# Recognizing a phage tail assembly chaperone with a minibinder

A surface that mixes hydrophobic side chains with polar loops and strands poses a double problem: a partner must shield the former from water while replacing any hydrogen bonds it takes from the latter. The target here, a phage tail assembly chaperone from Oxalobacteraceae, presents such a surface to a 93-residue minibinder. All structures and outcomes below come from computation, not measurement.

Target sequence: MSKKKYKVMVSDTVIVPVEGNLKDEHGNTVAFKFKLTCDRLSADDLKTKMSSQSSIKDILREIVKGWEGQRLVLEEDDTPAPFCPDSFDQLIDIAGLALLCFNTFVKENGAVEKN

Starting binder sequence: SKELTLEELEKIRDKLIERFPDMAGNIESLLYELYLIAANPDGPFDANQTVREIPSVNFENVLKLLYEQADLYYEIYGEDDFDEFLKIVESFN

Computed backbone of the complex, before any changes:
Amino acid sequence: MSKKKYKVMVSDTVIVPVEGNLKDEHGNTVAFKFKLTCDRLSADDLKTKMSSQSSIKDILREIVKGWEGQRLVLEEDDTPAPFCPDSFDQLIDIAGLALLCFNTFVKENGAVEKN
Amino acid sequence: SKELTLEELEKIRDKLIERFPDMAGNIESLLYELYLIAANPDGPFDANQTVREIPSVNFENVLKLLYEQADLYYEIYGEDDFDEFLKIVESFN
């Protein structure tokens, strides 16, 4: 039996603007601002992922599909690393970045005021 | 205000996991991230710190950070479950 299909007025992806500051190995403050391209999740899908044994990092690995403008993970020649599983793991291993990315994703994924 | 040691944070983690076992990975990662952020209450994140290098943090800062998550976590966990989550954490204050 076919289920009735409806058209939902949102994109299948969400752009997640992430910004903040961190200290580098010399104690200098480094400002960062970049965008993640993520899968959009329904409320049920997000609840399911949060109710699993998965960590916040595991959830991010599943949903984040790309980035633009990040300069925290670099190649040997100091150019920004392209997005891949290994480079993304390096980004979210930075203290505080996984929670910042996740919280920003949840806000952008839902129907919230953008100001 | 009260200091929260890493040992006490791990006791909170264990009690939350006992109550919400299906969220164990999320609970642990959240608490460790809040601990790391709380180590820098008025400054930038320290990308090179680990929890093992931080003997204690200000408990009120951990609670403040957790309360800032509340609207999002109420939506994710439901109000009753996240209220219970908060009460467990607050019971160690």
């Amino acid at each position: 039996m076919s289920k009735k299909k409806y058209k939902v007025m949102v994109s299948d992806t969400v752009i997640v603007p992430v910004e903040g500051n961190l200290k580098d190995e010399h104690g200098n403050t480094v400002a960062f601002k970049f965008k993640l391209t993520c899968d959009r999740l329904s409320a049920d899908d997000l609840k399911t992922k949060m109710s699993s044994q998965s960590s916040i990092k595991d959830i991010l690995r599943e949903i984040v599909k790309g980035w633009e403008g990040q300069r925290l993970v670099l190649e040997e020649d100091d150019t920004p690393a392209p997005f891949c599983p290994d480079s993304f793991d390096q980004l979210i291993d930075i203290a505080g970045l996984a929670l910042l990315c996740f919280n920003t994703f949840v806000k952008e994924n839902g129907a919230v005021e953008k100001n | 205000s009260k200091e929260l040691t890493l040992e006490e944070l791990e006791k909170i983690r264990d009690k939350l996991i006992e109550r919400f076992p299906d969220m164990a990975g999320n609970i642990e990662s959240l608490l460790y991230e809040l601990y790391l952020i709380a180590a820098n209450p008025d400054g930038p994140f320290d990308a090179n710190q680990t929890v093992r290098e931080i003997p204690s943090v200000n408990f009120e800062n951990v609670l403040k950070l957790l309360y800032e998550q509340a609207d999002l976590y109420y939506e994710i966990y439901g109000e009753d479950d996240f209220d219970e989550f908060l009460k467990i954490v607050e019971s160690f204050n």

Each design is built on, and compared with, the best one so far, called the template. Residues belong to the binder unless identified as the target's.

## 1. Glu33 to Gln, Tyr73 to Phe

Predicted affinity after Glu33 to Gln and Tyr73 to Phe is reduced. In the template, Glu33 on helix 2 hydrogen-bonds to the target backbone at Gly96, while Tyr73 on helix 3 only grazes the site. A neutral amide may be a poorer acceptor than the carboxylate, but the design cannot be placed reliably, and neither mutation is tested alone.

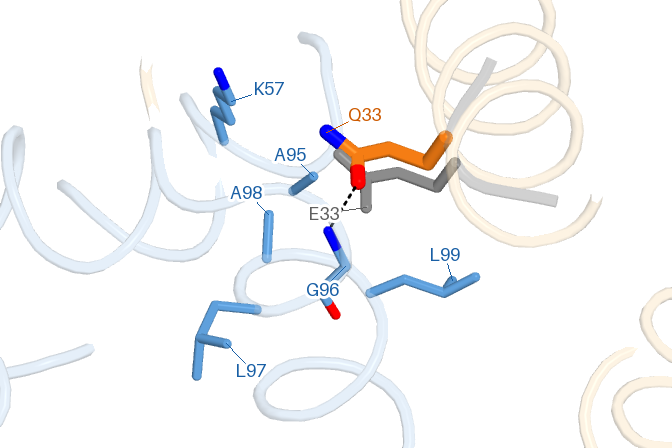
Glu33 to Gln, with the old side chain gray, the new one orange, and target residues, including Gly96 and Leu99, blue. Dashes in these pictures mark polar contacts in a single prediction; the text goes by what most predictions agree on, which may be fewer bonds.

## 2. Leu30 to Lys, Asp46 to Met

With Leu30 to Lys and Asp46 to Met, computed affinity is greatly decreased. Leu30 on helix 2 rests against target Leu99, whereas loop residue Asp46 is peripheral. No dependable binding geometry emerges, possibly because lysine brings a charge into a hydrophobic contact.

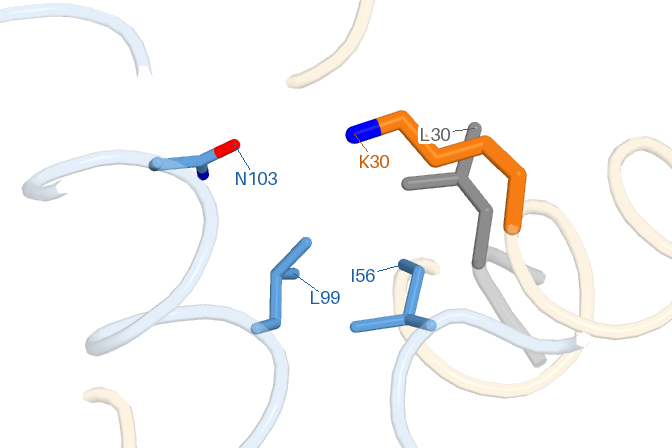
Leu30 to Lys beside target Ile56, Leu99 and Asn103.

## 3. Asp22 to Gln, Glu33 to Trp, Asn48 to Tyr

Asp22 to Gln, Glu33 to Trp and Asn48 to Tyr leave the binder's modelled hold looser. Loop residues Asp22 and Asn48 scarcely reach the target, so suspicion falls on position 33, where a bulky indole cannot accept hydrogen bonds as glutamate does. The new contacts are uncertain.

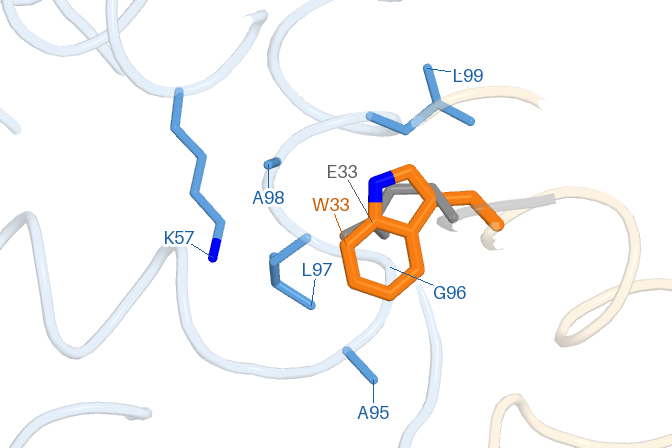
Glu33 to Trp near target Lys57, Gly96 and Leu99.

## 4. Glu33 to Leu, Leu34 to Asp, Ile37 to Pro

Where Glu33 to Leu, Leu34 to Asp and Ile37 to Pro are made, expected affinity falls steeply. This stretch of helix 2 faces target Gly96 and Leu99 in the template. The design has no trustworthy placement, but a lost carboxylate, a misplaced charge and a helix-disrupting proline could each contribute.

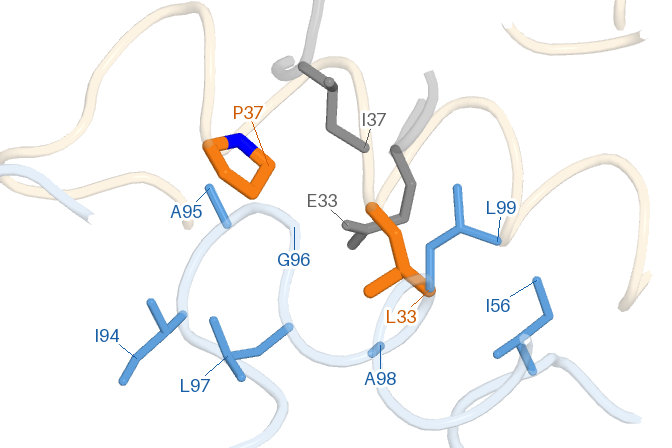
Glu33 to Leu and Ile37 to Pro, overlaid on the template's pose near target Gly96 and Leu99.

## 5. Ala47 to Met

Ala47 to Met has an essentially neutral influence on predicted binding. This loop position exchanges contact with target Leu22 for target Asp24 and Ile94. The longer side chain seems to gain about as much as it gives up, and the starting design remains the template.

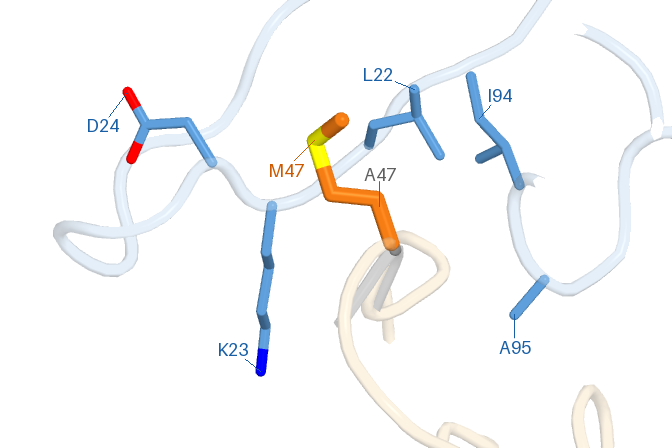
Ala47 to Met among target Leu22, Asp24 and Ile94.

## 6. Gly25 to Lys

Computed affinity after Gly25 to Lys is greatly improved. Glycine hardly engages the target, whereas lysine lies against its loop at Gln53 and Ser54. Nearby, Met23 gains contact with target Met50 and Ser51. Replacing flexible glycine plausibly steadies helix 2 as well as adding contact surface. This design becomes the template.

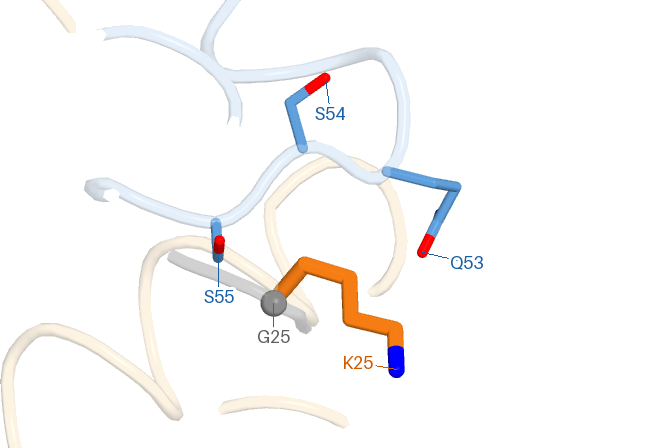
Gly25 to Lys beside target Gln53, Ser54 and Ser55.

## 7. Lys25 to Ser, Pro44 to Val

With Lys25 to Ser and Pro44 to Val, predicted affinity is increased. Serine keeps lysine's contacts, adds target Ser55 and hydrogen-bonds to the backbone of target Gln53, suggesting that this loop needs no positive charge opposite it. Val44 stays on the target strand from Asn21 to Lys23 but loses proline's contact with target Thr29. Their contributions cannot be separated, and both are carried forward.

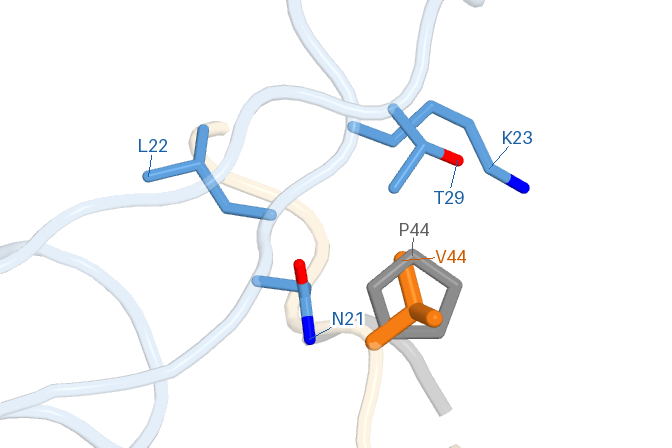
Pro44 to Val with target Asn21, Leu22, Lys23 and Thr29.

## 8. Ala47 to Pro

Ala47 to Pro leaves the modelled hold much looser. Proline meets target Ile94, which alanine only brushes, and Val44 gains target Thr29. These added contacts do not explain the loss.

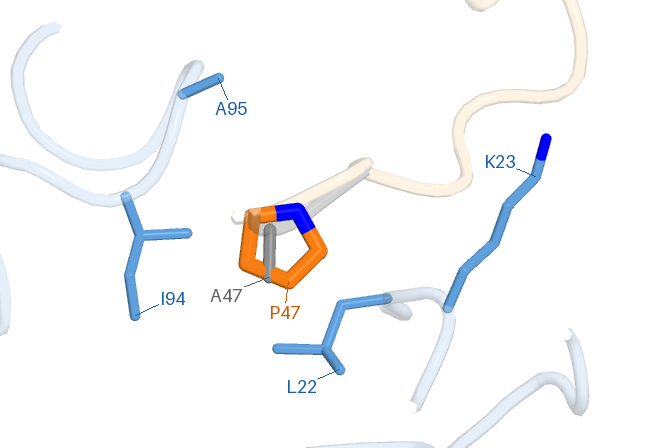
Ala47 to Pro near target Leu22, Lys23 and Ile94.

## 9. Asp22 to Glu, Phe45 to His

Where Asp22 to Glu and Phe45 to His are made, expected affinity drops sharply. Position 22 keeps its backbone hydrogen bond to target Gln53. His45 preserves the loop's pairing with the target strand and adds a bond to the backbone of target Ala95, but loses target Phe32 and Leu100. A smaller, polar ring probably suits this hydrophobic pocket poorly.

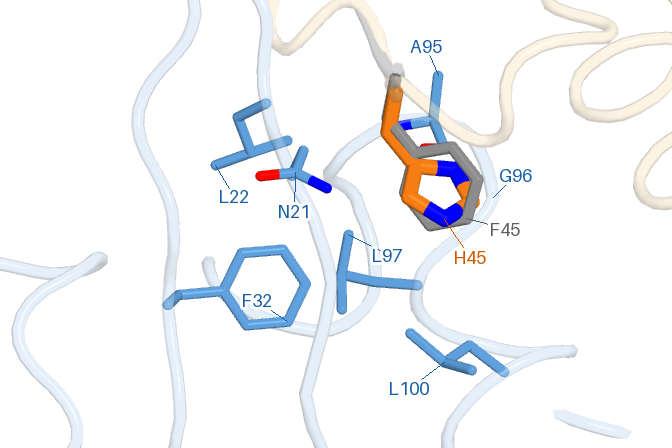
Phe45 to His among target Leu22, Phe32, Leu97 and Leu100.

## 10. Pro21 to Leu, Glu33 to Val

Pro21 to Leu with Glu33 to Val strongly disfavors predicted binding. In the template, the backbone of loop residue Pro21 bonds to target Gln53, and Glu33 bonds to the target backbone at Gly96 and Leu99, where a helix begins. Helix starts expose NH groups that suit a carboxylate and that valine cannot satisfy. That explanation stays tentative, since this double mutant's position on the target is unresolved.

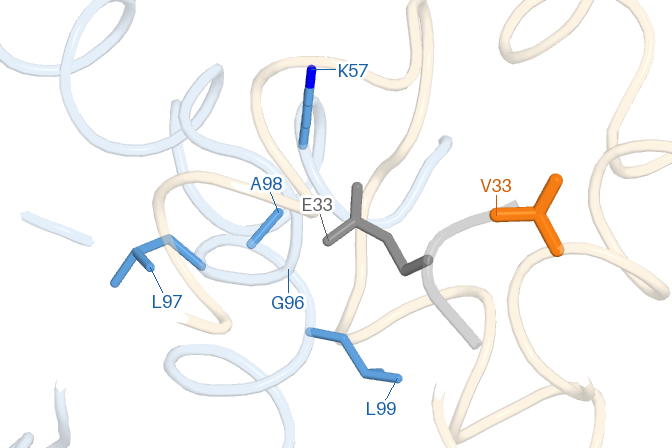
Glu33 to Val, overlaid on the template's pose near target Gly96, Ala98 and Leu99.

## 11. Asn26 to Phe

Modelled affinity after Asn26 to Phe is improved. This helix 2 position keeps its backbone bond with target Ser54 and its contact with target Met50, while the ring extends to target Ile56, Ile59 and Phe102. Phenylalanine appears to fill a hydrophobic recess that the small amide leaves open. The mutation joins the template.

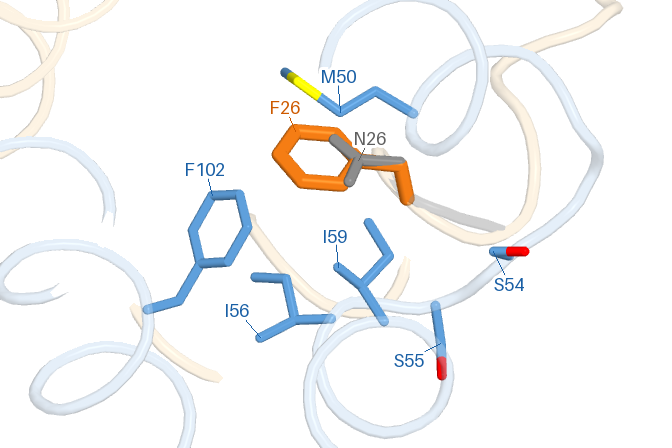
Asn26 to Phe among target Met50, Ile56, Ile59 and Phe102.

## 12. Asn48 to Asp, Gln69 to Tyr, Ile76 to Glu

With Asn48 to Asp, Gln69 to Tyr and Ile76 to Glu, computed affinity is greatly decreased. Position 48 is marginal either way. On helix 3, Tyr69 lacks glutamine's hydrogen bond to target Asn103, and position 76 leaves target Leu46, Lys47 and Met50 for target Val106, close to target Glu113. The whole binder shifts, perhaps through charge repulsion and lost hydrophobic contact.

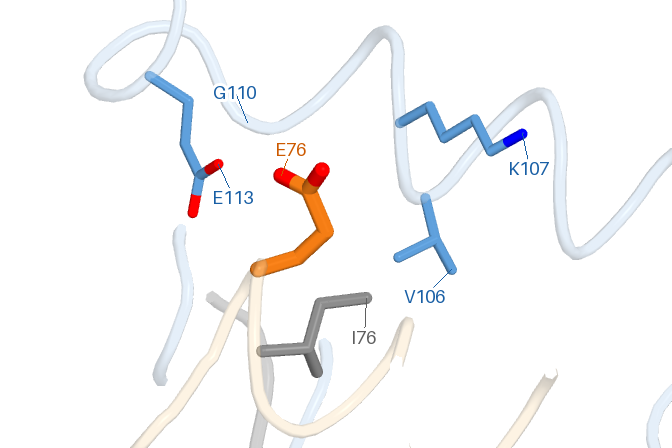
Ile76 to Glu near target Val106 and Glu113, with the template overlaid on the new pose.

## 13. Phe26 to Ile, Gln69 to Asn, Tyr73 to Val

Phe26 to Ile, Gln69 to Asn and Tyr73 to Val leave the predicted hold far looser. Isoleucine retains target Met50 and Ile56 but misses target Ile59 and Phe102, and backbone bonds to the target loop disappear. Asn69 still bonds to target Asn103, whereas Val73 loses tyrosine's bond to it. Shortening at both 26 and 73 may be costly.

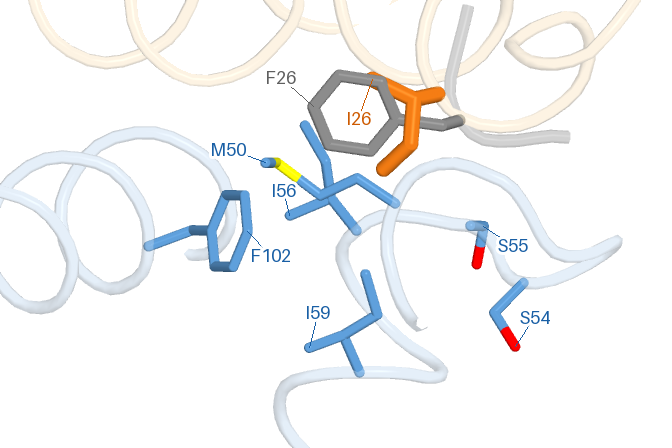
Phe26 to Ile with target Met50, Ile56, Ile59 and Phe102.

## 14. Phe26 to Ile, Leu34 to Tyr, Leu72 to Pro

Where Phe26 to Ile, Leu34 to Tyr and Leu72 to Pro are made, computed affinity plunges. Ile26 again fills only part of the recess, although Tyr34 adds a hydrogen bond to target Asn103. Pro72 keeps leucine's contacts with target Val106 and Lys107 but may strain helix 3.

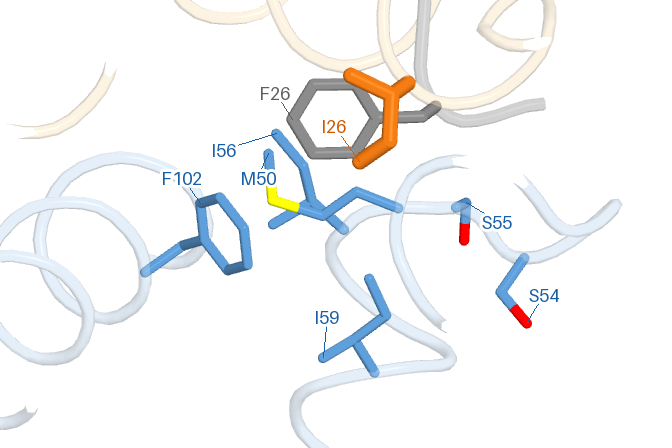
Phe26 to Ile near target Met50, Ser54 and Ile56.

## 15. Phe26 to Ala, Asn40 to Glu, Gly43 to Tyr

Phe26 to Ala, Asn40 to Glu and Gly43 to Tyr strongly disfavor modelled binding. Loop positions 40 and 43 make little or no contact before or after. The likeliest cause is Ala26, which all but vacates the recess and loses the backbone bond with target Ser54.

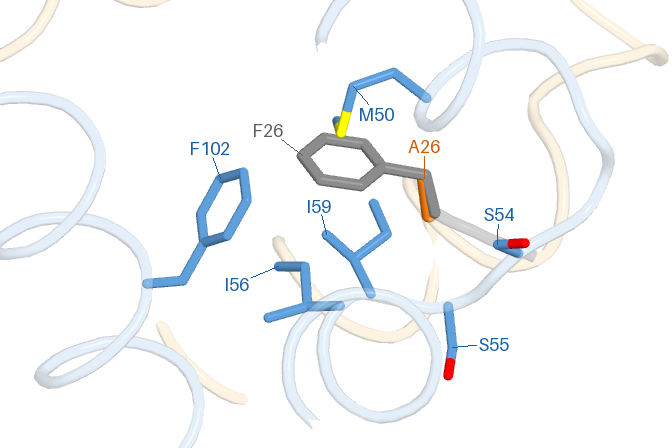
Phe26 to Ala with target Met50, Ile56, Ile59 and Phe102.

## 16. Asp22 to Glu

Expected affinity after Asp22 to Glu is about unchanged. Both residues touch target Ser51 and bond to target Gln53 through their own backbone, which presumably makes an extra methylene unimportant. The template keeps Asp22.

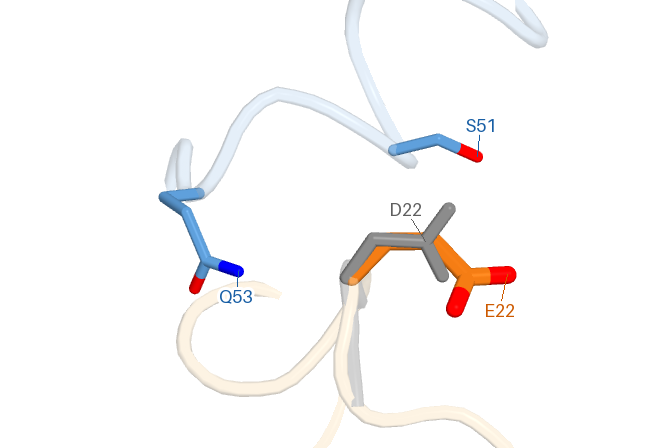
Asp22 to Glu beside target Ser51 and Gln53.

## 17. Asp22 to Glu, Ala47 to Pro, Tyr77 to Met

With Asp22 to Glu, Ala47 to Pro and Tyr77 to Met, predicted affinity is increased. Glu22 preserves aspartate's contacts, and Pro47 trades a backbone bond with target Lys23 for contact with target Ile94. On helix 3, Met77 largely releases target Met50, while Ile76 gains target Val106.

These contacts offer no clear explanation. Glu22 alone is neutral and Pro47 is strongly unfavorable on an earlier template, so context probably matters, and Met77 is never tested separately. All three mutations are kept.

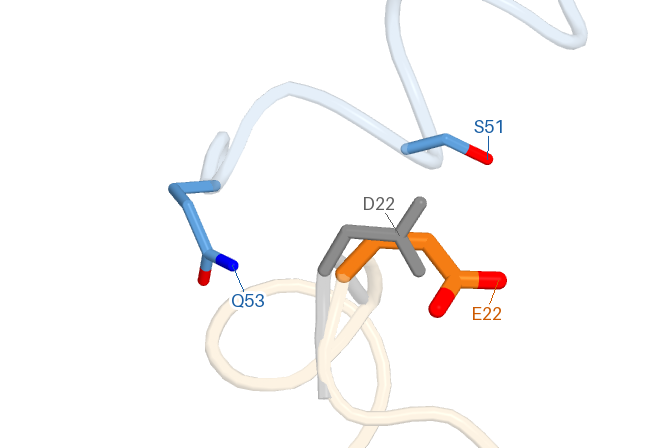
Asp22 to Glu with target Ser51 and Gln53.

## 18. Ile37 to Leu, Phe45 to Ala, Ile76 to Lys

Ile37 to Leu, Phe45 to Ala and Ile76 to Lys leave the computed hold much looser. Leu37 still covers target Gly96 and Leu99. Ala45, however, gives up both the strand pairing and the pocket formed by target Leu22, Gly96, Leu97 and Leu100, while Lys76 loses target Phe102 and Val106. Both hydrophobic losses probably contribute.

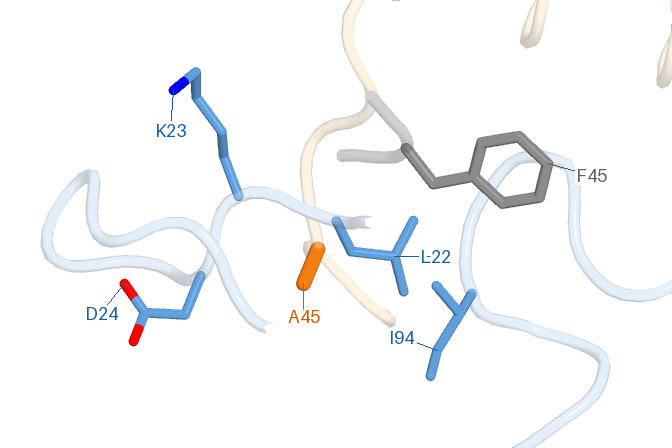
Phe45 to Ala near target Leu22, Lys23 and Ile94, with the template overlaid on the new pose.

## What the target asks of a binder

Design 17 is the best overall, with predicted binding far better than the start's. It differs by Glu22, Ser25, Phe26, Val44, Pro47 and Met77.

Final binder sequence: SKELTLEELEKIRDKLIERFPEMASFIESLLYELYLIAANPDGVFDPNQTVREIPSVNFENVLKLLYEQADLYYEIMGEDDFDEFLKIVESFN

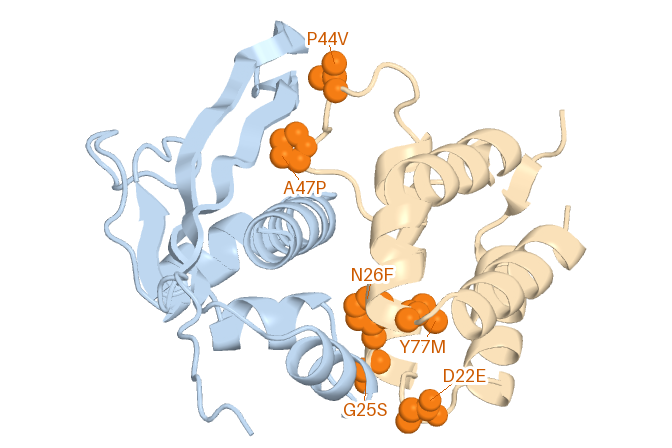
The final complex, with the target pale blue, the binder pale orange and side chains that differ from the start as orange spheres.

The predictions favor aromatic anchors: Phe26 against target Met50, Ile56, Ile59 and Phe102, and Phe45 against target Leu22, Leu97 and Leu100. Around them, they favor polar partners for the target's backbone. Glu33 meets the helix start beside target Gly96, the backbone at 45 pairs with the target strand, and the backbone at 22 and 26 pairs with target Gln53 and Ser54. Position 25 benefits from having a side chain, serine in the best design. Aliphatic residues complete the interface, with Leu30, Leu34 and Ile37 around target Leu99, and Ile76 against target Leu46, Met50, Phe102 and Val106.

The predictions disfavor smaller or polar anchors, replacement of Glu33, charges at 30, 34 or 76, and proline within the contacting helices, although most of this evidence comes from combined mutations. Position 22 accepts either acidic residue, while proline at 47 is best judged together with the surrounding sequence.